The target is a sulfotransferase from Cupriavidus.

Target sequence: MNDPIRDVIVHYHIFKNAGTTIDALLHANFPHSHGAVEGELPWDILSSDQLQQYILANPTLKVVSSHQARLPLPEHTSLRIHPIVFLRHPIDRVESIYQFERHEPDTHLSPGIQIAKNTDLKGFVEWGLSENGTAVFRNFQTIHLAGRETDMRYAAATQADFLVASARLRELSFVGIVDRFDASIQQLRQVLKPIYPDLQLTPSLALNTSIGRSNLLSARIARISEALGNTLLNELIKANQFDLELYWQHTARDATAAFVSH

Starting nanobody binder, numbered sequentially along the chain: QWQLVESGGGLVQAGGSLRLSCTASGFTIIGVDMGWYRQTAGNEREWVAFIDGKGLTKYADSVKGRFTISRDNAKNTVYLQMNSLKPEDTAVYYCAAEGIIIRRISWGQGTPVTVSS

Predicted complex (target, then binder):
């Protein structure tokens, strides 16, 4: 008799999509069986085959997190992969990038850090959409989900990338939404319950709330819209049209799936 | 297997010059943010100079006007020209590469520089 099928959770960590919070929740449940895997270089991409080889070489792992792993899922007769993918509203995501960069130490090499520290959100987005900006400003979630090798500085998403990304997301039993984090974690718990019935996926007390402030997506988008003005906002929307379509497809799909599955 | 290999360090008198080189193998530096750090015994590594994939440069205040970072993508090499050296510049100098998303610095092995008074 061959070994039983291993269930392995894989967190495909998309930059600025709540990945640190998700990894913390996973680590709390799997403190001795949660591995982070990245390539030797910060810009490496881990193929499905490389991820599969890592999982097989580490038989005690139940959870793997990676910024560099890309869909499609590994396919192996001994493995059952449970993917975690979170999407974020791309306009909200860009503001999160701004806040992250402006608080990084000056000693990091990223040119975005210097721009974010020396401008407001409008100036940062203007730089990000210029020829000097990087892929993180332009359909980054589409590029990531399409599994292309990403030159983080200059990659551009294509219609073909969107079609691949959209098809891959439709095949997943779970896609989370950052601005619906509590509901997404509840859905994830239900998806994983047959495998890990004692799983403690408790939403953080502070994830979507701050004292005296609104965490509503609509309020955040309104503030971003005011800061950018109409012309720049429209440019940012155009630059992220594929990511916006992915986001919309899965906010509507999640509502439909919840209704059907009751 | 990748490497960043520094060279050009050594002993030099105050007021002198050195040119450090950092050659990458196993990856191309095209489009990669590159830099130099330095470290004295018992202290944390200190950032010195930065050059992005398009040639934008920045320098620590302590070396501004004296040091120049440059890149030659065809040779897969980054340089640090160090002029008007002071005894305070004595350190092990490290070449560094960093990604935009994963903020892990990929380090060379270091090259020692000693500036005698």
């Amino acid at each position: 008799m061959n070994d039983p099928i291993r269930d392995v959770i894989v967190h495909y960590h998309i930059f600025k999509n709540a990945g640190t919070t998700i990894d913390a929740l996973l680590h709390a449940n799997f403190p001795h069986s949660h591995g982070a895997v990245e390539g030797e270089l910060p810009w490496d991409i881990l193929s499905s085959d490389q991820l599969q080889q890592y999982i097989l070489a580490n038989p005690t792992l139940k959870v793997v997190s990676s910024h560099q792993a890309r869909l499609p899922l590994p396919e192996h007769t001994s493995l059952r992969i449970h993917p975690i993918v979170f999407l974020r509203h791309p306009i909200d995501r860009v503001e999160s990038i701004y806040q992250f960069e402006r608080h990084e130490p000056d000693t990091h090499l990223s040119p975005g850090i210097q721009i974010a520290k020396n401008t407001d959100l409008k100036g940062f987005v203007e730089w990000g959409l210029s020829e000097n900006g990087t892929a993180v400003f332009r359909n980054f979630q589409t590029i990531h989900l399409a599994g292309r090798e990403t030159d983080m500085r200059y990659a551009a998403a294509t219609q073909a990338d969107f079609l691949v990304a959209s098809a891959r997301l439709r095949e997943l039993s779970f896609v989370g939404i950052v601005d619906r984090f509590d509901a997404s974690i509840q859905q994830l718990r239900q998806v994983l319950k047959p495998i890990y019935p004692d799983l403690q996926l408790t939403p953080s007390l502070a994830l979507n709330t701050s004292i005296g402030r609104s965490n509503l997506l609509s309020a955040r988008i309104a503030r971003i819209s005011e800061a950018l003005g109409n012309t720049l906002l429209n440019e940012l929307i155009k630059a992220n049209q594929f990511d916006l379509e992915l986001y919309w497809q899965h906010t509507a799909r999640d509502a439909t799936a919840a209704f059907v599955s009751h | 297997q990748w490497q960043l290999v520094e060279s050009g360090g050594g002993l030099v008198q105050a007021g002198g010059s050195l040119r450090l080189s950092c050659t990458a193998s196993g990856f191309t530096i095209i489009g990669v943010d590159m830099g130099w750090y330095r470290q004295t015994a018992g202290n944390e590594r200190e950032w010195v100079a930065f050059i992005d994939g398009k040639g934008l440069t920045k320098y620590a205040d302590s070396v501004k006007g004296r040091f120049t970072i440059s890149r030659d993508n065809a040779k897969n090499t980054v340089y640090l020209q160090m002029n008007s050296l002071k005894p305070e510049d004595t350190a092990v100098y490290y070449c560094a590469a960093e990604g935009i998303i994963i903020r892990r610095i990929s380090w060379g092995q270091g090259t020692p520089v000693t500036v005698s008074s």

Every structure and outcome here is a computed prediction, and none is a laboratory measurement.

The first mutant puts histidine in place of Lys58 in the binder's CDR2 and phenylalanine in place of Arg104 in CDR3. Lys58 hydrogen-bonds to target Gln114, and Arg104 to the backbone of target Gly39 and Glu40. Judged against the starting design, the pair confers greatly diminished predicted binding. No reliable pose emerges. Phenylalanine cannot replace arginine's hydrogen bonds, which may account for part of the loss.

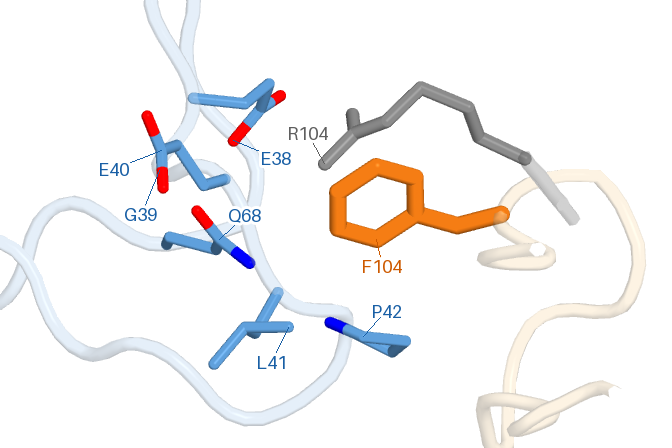
Phenylalanine (orange) in place of Arg104 (gray), with target residues including Gly39 and Glu40 in blue. Only one of the repeated predictions is pictured each time, with dashes for its possible hydrogen bonds; the description keeps to bonds found in a majority of the models.

Asparagine goes in place of both Asp52 and Leu56 in CDR2. Asp52 rests against target Pro111, which Leu56 only grazes. Predicted affinity decreases relative to the starting design. The binder's placement is uncertain, so the contacts cannot say whether the lost charge or the lost hydrophobic surface matters.

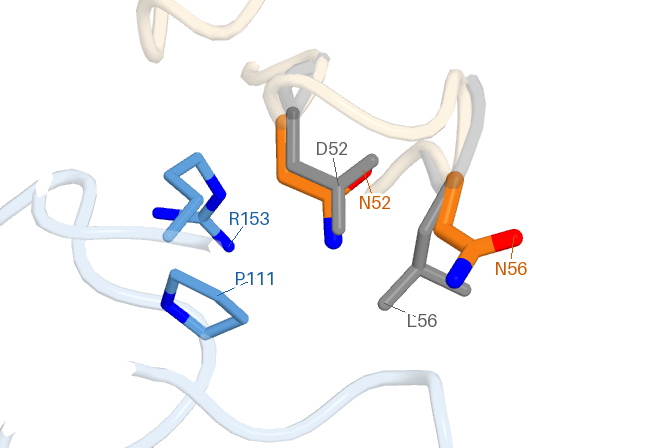
Asparagine in place of Asp52 and Leu56, overlaid on the earlier pose near target Pro111 and Arg153.

In CDR3, phenylalanine goes in place of Arg103 and lysine in place of Arg104. Arg103 forms salt bridges with target Glu101 and Glu104, while Arg104 bonds to the target backbone. Applied to the starting design, the substitutions are predicted to strongly disfavor binding. The complex has no dependable arrangement. Removing a positive charge beside acidic residues is a plausible cost, as is lysine's shorter reach.

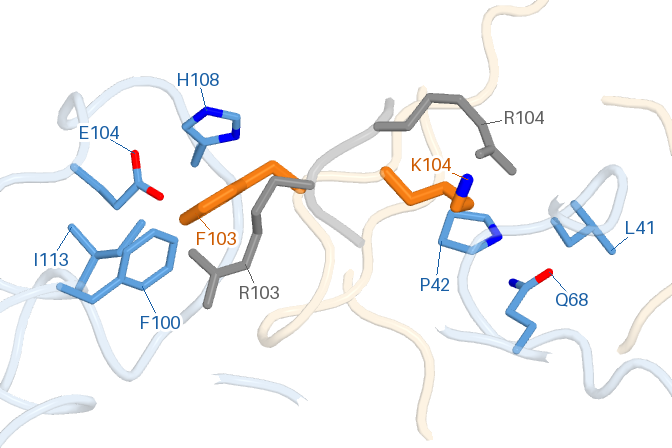
Phenylalanine in place of Arg103 and lysine in place of Arg104, overlaid on the earlier pose near target Pro42, Phe100 and Glu104.

This mutant has leucine in place of Gly31 in CDR1 and arginine in place of Ala97 in CDR3. Gly31 brushes target Arg153, and Ala97 sits against target Trp43. Its modelled association is heavily disfavored relative to the starting design. No convincing pose results; perhaps arginine is too large for the space alanine occupies.

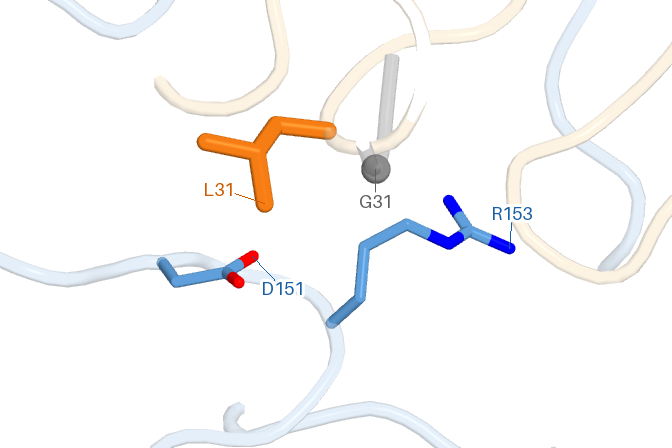
Leucine in place of Gly31, overlaid on the earlier pose beside target Asp151 and Arg153.

The binder takes leucine in place of Phe50 in CDR2 and glycine in place of Ser106 in CDR3. Phe50 lies across target Leu109, Ser110 and Pro111, and Ser106 skims target Glu40, Leu41 and Pro42. What follows for predicted binding is impairment. The pose is unresolved. Leucine may cover the target loop less well than a ring, or glycine may loosen CDR3.

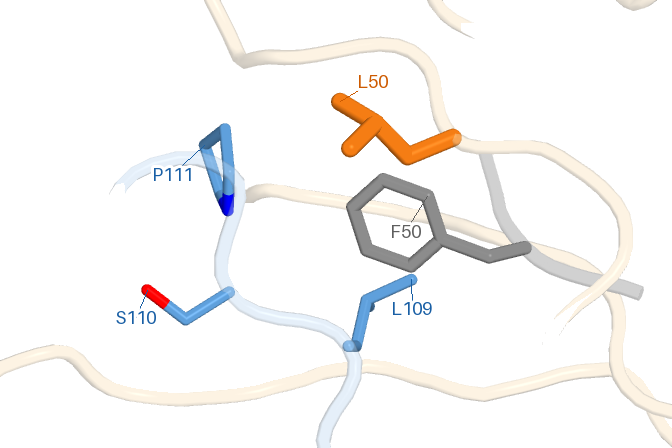
Leucine in place of Phe50, with target Leu109, Ser110 and Pro111.

Within CDR1, tyrosine goes in place of Phe27 and proline in place of Asp33. Phe27 contacts target Leu41 and Trp43, and Asp33 makes a salt bridge with target Arg153. Computed binding strength seems far lower than for the starting design. No clear docking emerges. Proline removes a charge and restricts the backbone, making it the likelier cause, though it is not tested alone.

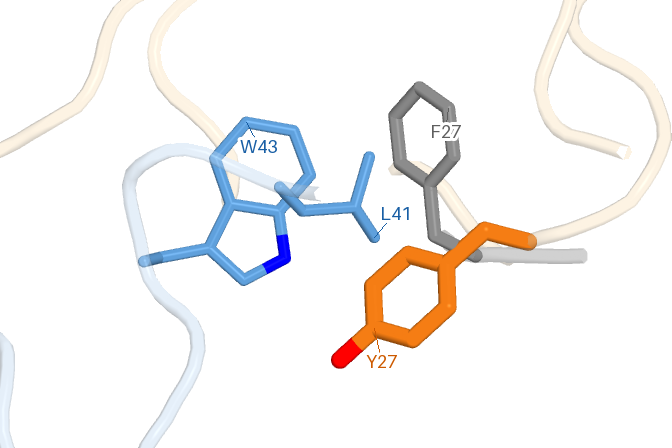
Tyrosine in place of Phe27, with target Leu41 and Trp43.

Next come asparagine in place of Gly31 in CDR1 and lysine in place of Arg103 in CDR3. Gly31 hardly reaches target Arg153, while Arg103 pairs with target Glu101 and Glu104. Judged against the starting design, the substitutions confer improved predicted binding, and both are carried forward. Asn31 hydrogen-bonds to target Asp151, makes a backbone hydrogen bond with target Arg153 and leans on target Tyr154. Lys103 keeps the Glu101 salt bridge, packs against target Phe100 and Ile113, and makes a backbone hydrogen bond with target His108. These gains apparently outweigh the loss of binder Lys54's bond to target Glu131 and binder Lys58's packing on target Gln114.

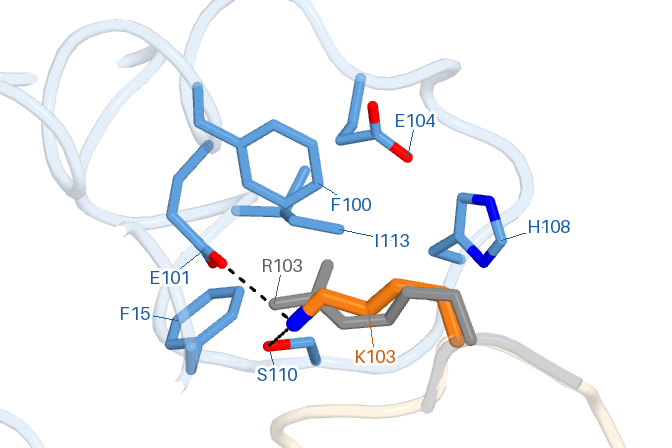
Lysine in place of Arg103, among target Phe100, Glu101, Glu104, His108 and Ile113.

Tyrosine goes in place of Gly35 in CDR1 and phenylalanine in place of Gly99 in CDR3. Gly35 lightly touches target Leu109, as Gly99 does target Pro42 and Trp43. Predicted affinity falls sharply relative to the best design so far. The binder finds no trustworthy placement, possibly because one or both sites lack room for a ring.

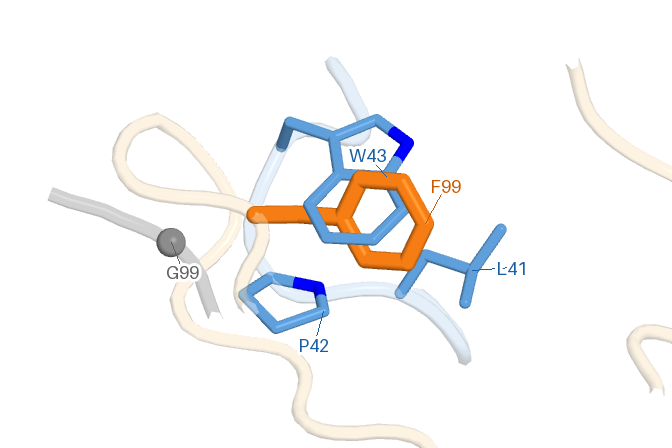
Phenylalanine in place of Gly99, overlaid on the earlier pose by target Leu41, Pro42 and Trp43.

CDR2 receives aspartate in place of Gly53 and asparagine in place of Lys58. Gly53 makes a backbone hydrogen bond with target Tyr154, and Lys58 now has no steady partner. Applied to the best design so far, the pair is predicted to favor binding, and both are kept. Asp53 forms a salt bridge with target Arg153 and a hydrogen bond with Tyr154, while Asn58 bonds to target Gln114. Packing also shifts, with binder Trp47 replacing binder Tyr37 against target Leu109. Added negative charge near Arg153 plausibly helps, although the substitutions' shares cannot be separated.

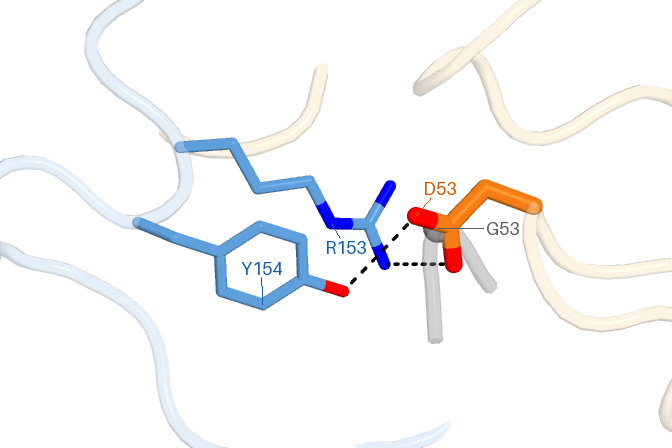
Aspartate in place of Gly53, with target Arg153 and Tyr154.

This mutant carries isoleucine in place of Phe27 in CDR1 and alanine in place of Gly99 in CDR3. Phe27 rests on target Leu41 and Trp43, and Gly99 just reaches target Pro42. Its modelled association is strongly disfavored relative to the best design so far. The pose is again uncertain. Position 99 may need glycine's small size or backbone freedom, though losing the ring at 27 could contribute.

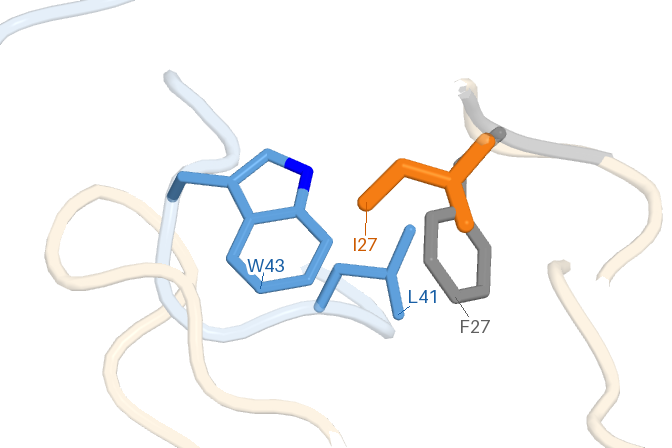
Isoleucine in place of Phe27, overlaid on the earlier pose beside target Leu41 and Trp43.

The binder takes lysine in place of Phe27 in CDR1 and aspartate in place of Ile100 in CDR3. Phe27 contacts target Leu41 and Trp43, and Ile100 lies against target Arg153. What follows for predicted binding is enhancement, and both are retained. Lys27 still touches Leu41 and adds a salt bridge to target Asp44. Asp100 pairs with Arg153, packs against target Pro42 and Trp43, and hydrogen-bonds to Trp43. Each site trades a hydrophobic side chain for one that complements a nearby charge, a likely source of the gain.

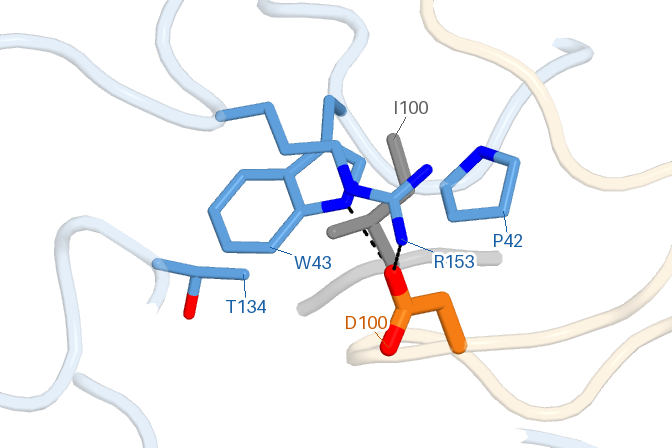
Aspartate in place of Ile100, with target Pro42, Trp43 and Arg153.

Phenylalanine returns in place of Lys27, with tyrosine in place of Asp100. The outgoing binder residues form salt bridges with target Asp44 and Arg153, respectively. Computed binding strength seems about level with the best design so far, which stays unchanged. Phe27 regains target Trp43, while Tyr100 lies against Trp43 and Arg153 and hydrogen-bonds to target Asp151. Aromatic packing and the new bond may make up for the lost charge pairs.

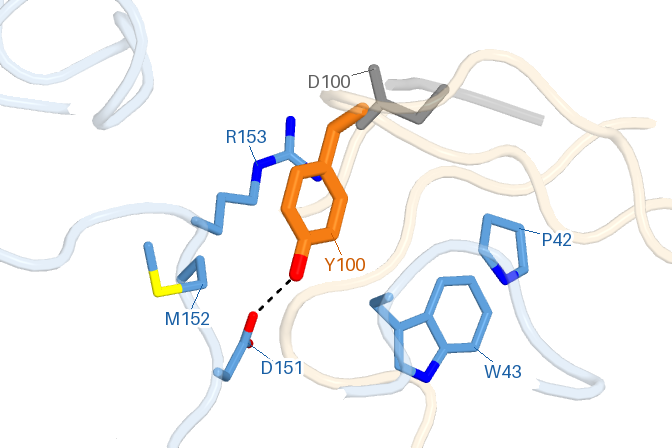
Tyrosine in place of Asp100, with target Trp43, Asp151 and Arg153.

Arginine goes in place of Lys27 in CDR1 and threonine in place of Ser106 in CDR3. Lys27 engages target Leu41 and Asp44, and Ser106 grazes target Glu40. Judged against the best design so far, the pair confers diminished predicted binding. Arg27 keeps lysine's partners and adds a salt bridge to Glu40, while Thr106 stays marginal. These local contacts do not explain the decline, though binder Lys103 does lose a salt bridge it had been making with target Glu104.

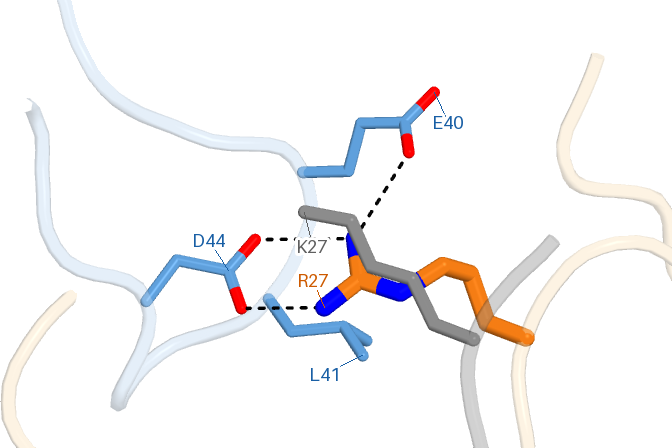
Arginine in place of Lys27, with target Glu40, Leu41 and Asp44.

Next are glutamate in place of Asp33 in CDR1 and tyrosine in place of Asp100 in CDR3. Both aspartates pair with target Arg153. Predicted affinity drops steeply relative to the best design so far, and no credible pose remains. Since Tyr100 is tolerated alongside Phe27, suspicion falls on the longer acid at 33, or on disturbing both salt bridges together.

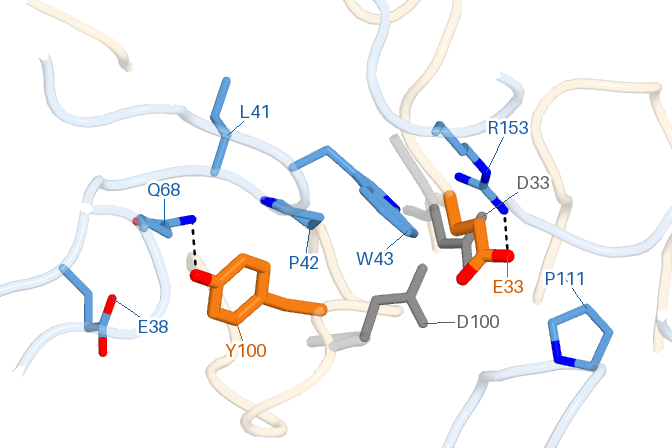
Glutamate in place of Asp33 and tyrosine in place of Asp100, with target Pro42, Trp43 and Arg153.

Tyrosine goes in place of Leu56 in CDR2 and leucine in place of Ser106 in CDR3. The old residues only brush target Pro111 and Glu40, respectively. Applied to the best design so far, the substitutions are predicted to greatly disfavor binding. Tyr56 settles on Pro111, but binder Asp52 loses that contact, and Leu106 has no steady partner. Binder Asp100 also leaves target Pro42, suggesting that the added bulk displaces neighbors.

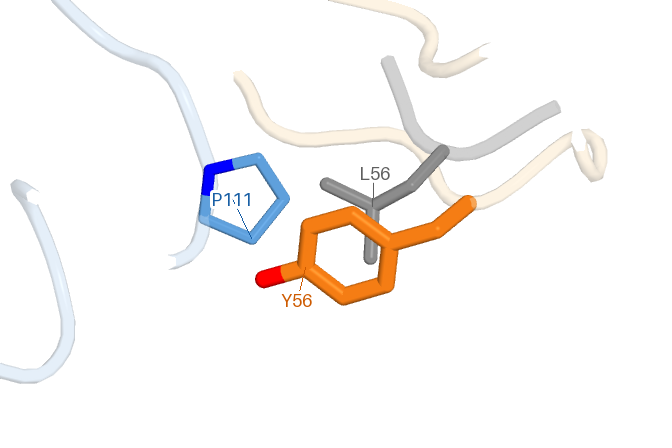
Tyrosine in place of Leu56, beside target Pro111.

This mutant has leucine in place of Ile101 and lysine in place of Ser106, both in CDR3. Ile101 nestles among target Phe15, Pro42, Trp43 and Phe140, while Ser106 skims target Glu40. Its modelled association is heavily disfavored relative to the best design so far. Leu101 holds only Phe15 and Trp43, Lys106 makes no lasting contact, and binder Asp100 and Ile102 both lose Pro42. Isoleucine's branching may fit this hydrophobic pocket better, although lysine could share the blame.

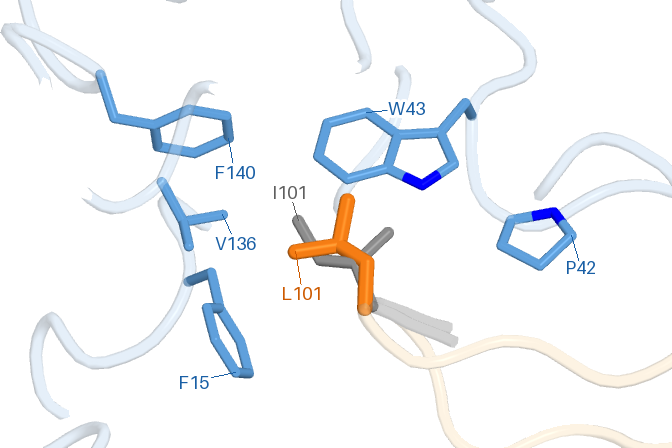
Leucine in place of Ile101, among target Phe15, Pro42, Trp43 and Phe140.

The binder takes tyrosine in place of Gly99 and glycine in place of Ser106 in CDR3. The old residues make glancing contact with target Pro42 and Glu40, respectively. What follows for predicted binding is severe impairment against the best design so far. No reliable pose emerges, as with every replacement of Gly99, which fits a tight space or a backbone shape that requires glycine.

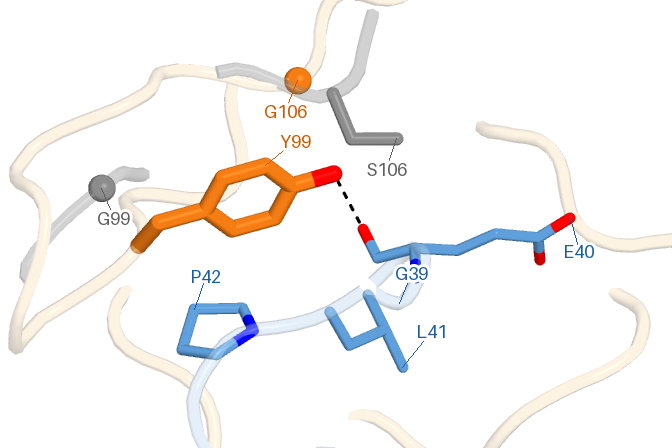
Tyrosine in place of Gly99 and glycine in place of Ser106, with target Gly39, Glu40, Leu41 and Pro42.

The best design overall carries Lys27, Asn31, Asp53, Asn58, Asp100 and Lys103. Its predicted binding is far better than the starting design's, and its interface is modelled with moderate confidence.

Final sequence: QWQLVESGGGLVQAGGSLRLSCTASGKTIINVDMGWYRQTAGNEREWVAFIDDKGLTNYADSVKGRFTISRDNAKNTVYLQMNSLKPEDTAVYYCAAEGDIIKRISWGQGTPVTVSS

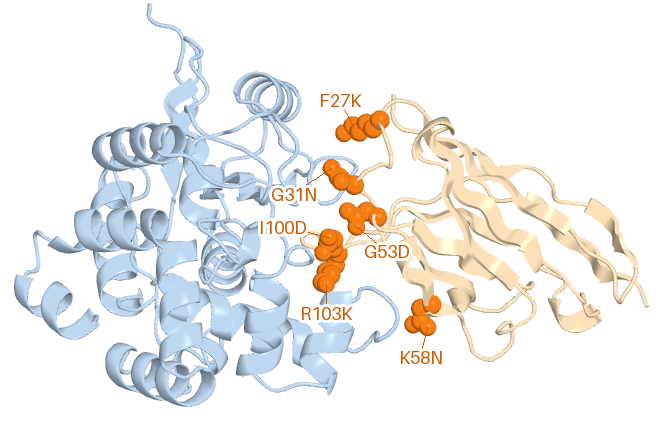
The final complex, with the target pale blue, the binder pale orange and side chains that differ from the start as orange spheres.

For this target, the predictions favor a hydrophobic CDR3 tip surrounded by matched charges. Binder Ile101 fills the pocket of target Phe15, Pro42, Trp43 and Phe140, and binder Ile102 meets target Pro42, His67 and Gln68. Aspartates at binder positions 33, 53 and 100 surround target Arg153, with binder Asn31 bonding to target Asp151. Lysines at binder positions 27 and 103 face target Asp44 and Glu104, although phenylalanine at 27 with tyrosine at 100 does about as well. The predictions also favor keeping binder Arg104 for its bond to the target backbone, and binder Phe50 and Asp52 against the target loop from Leu109 to Pro111.

Because the substitutions come in pairs, the cautions are inferences. The predictions argue against replacing binder Gly99 or Asp33, reshaping Ile101, or putting aromatic rings at 103 or 104. Every mutant that alters binder Ser106 also fares worse, so a residue that hardly touches the target is not necessarily free to change.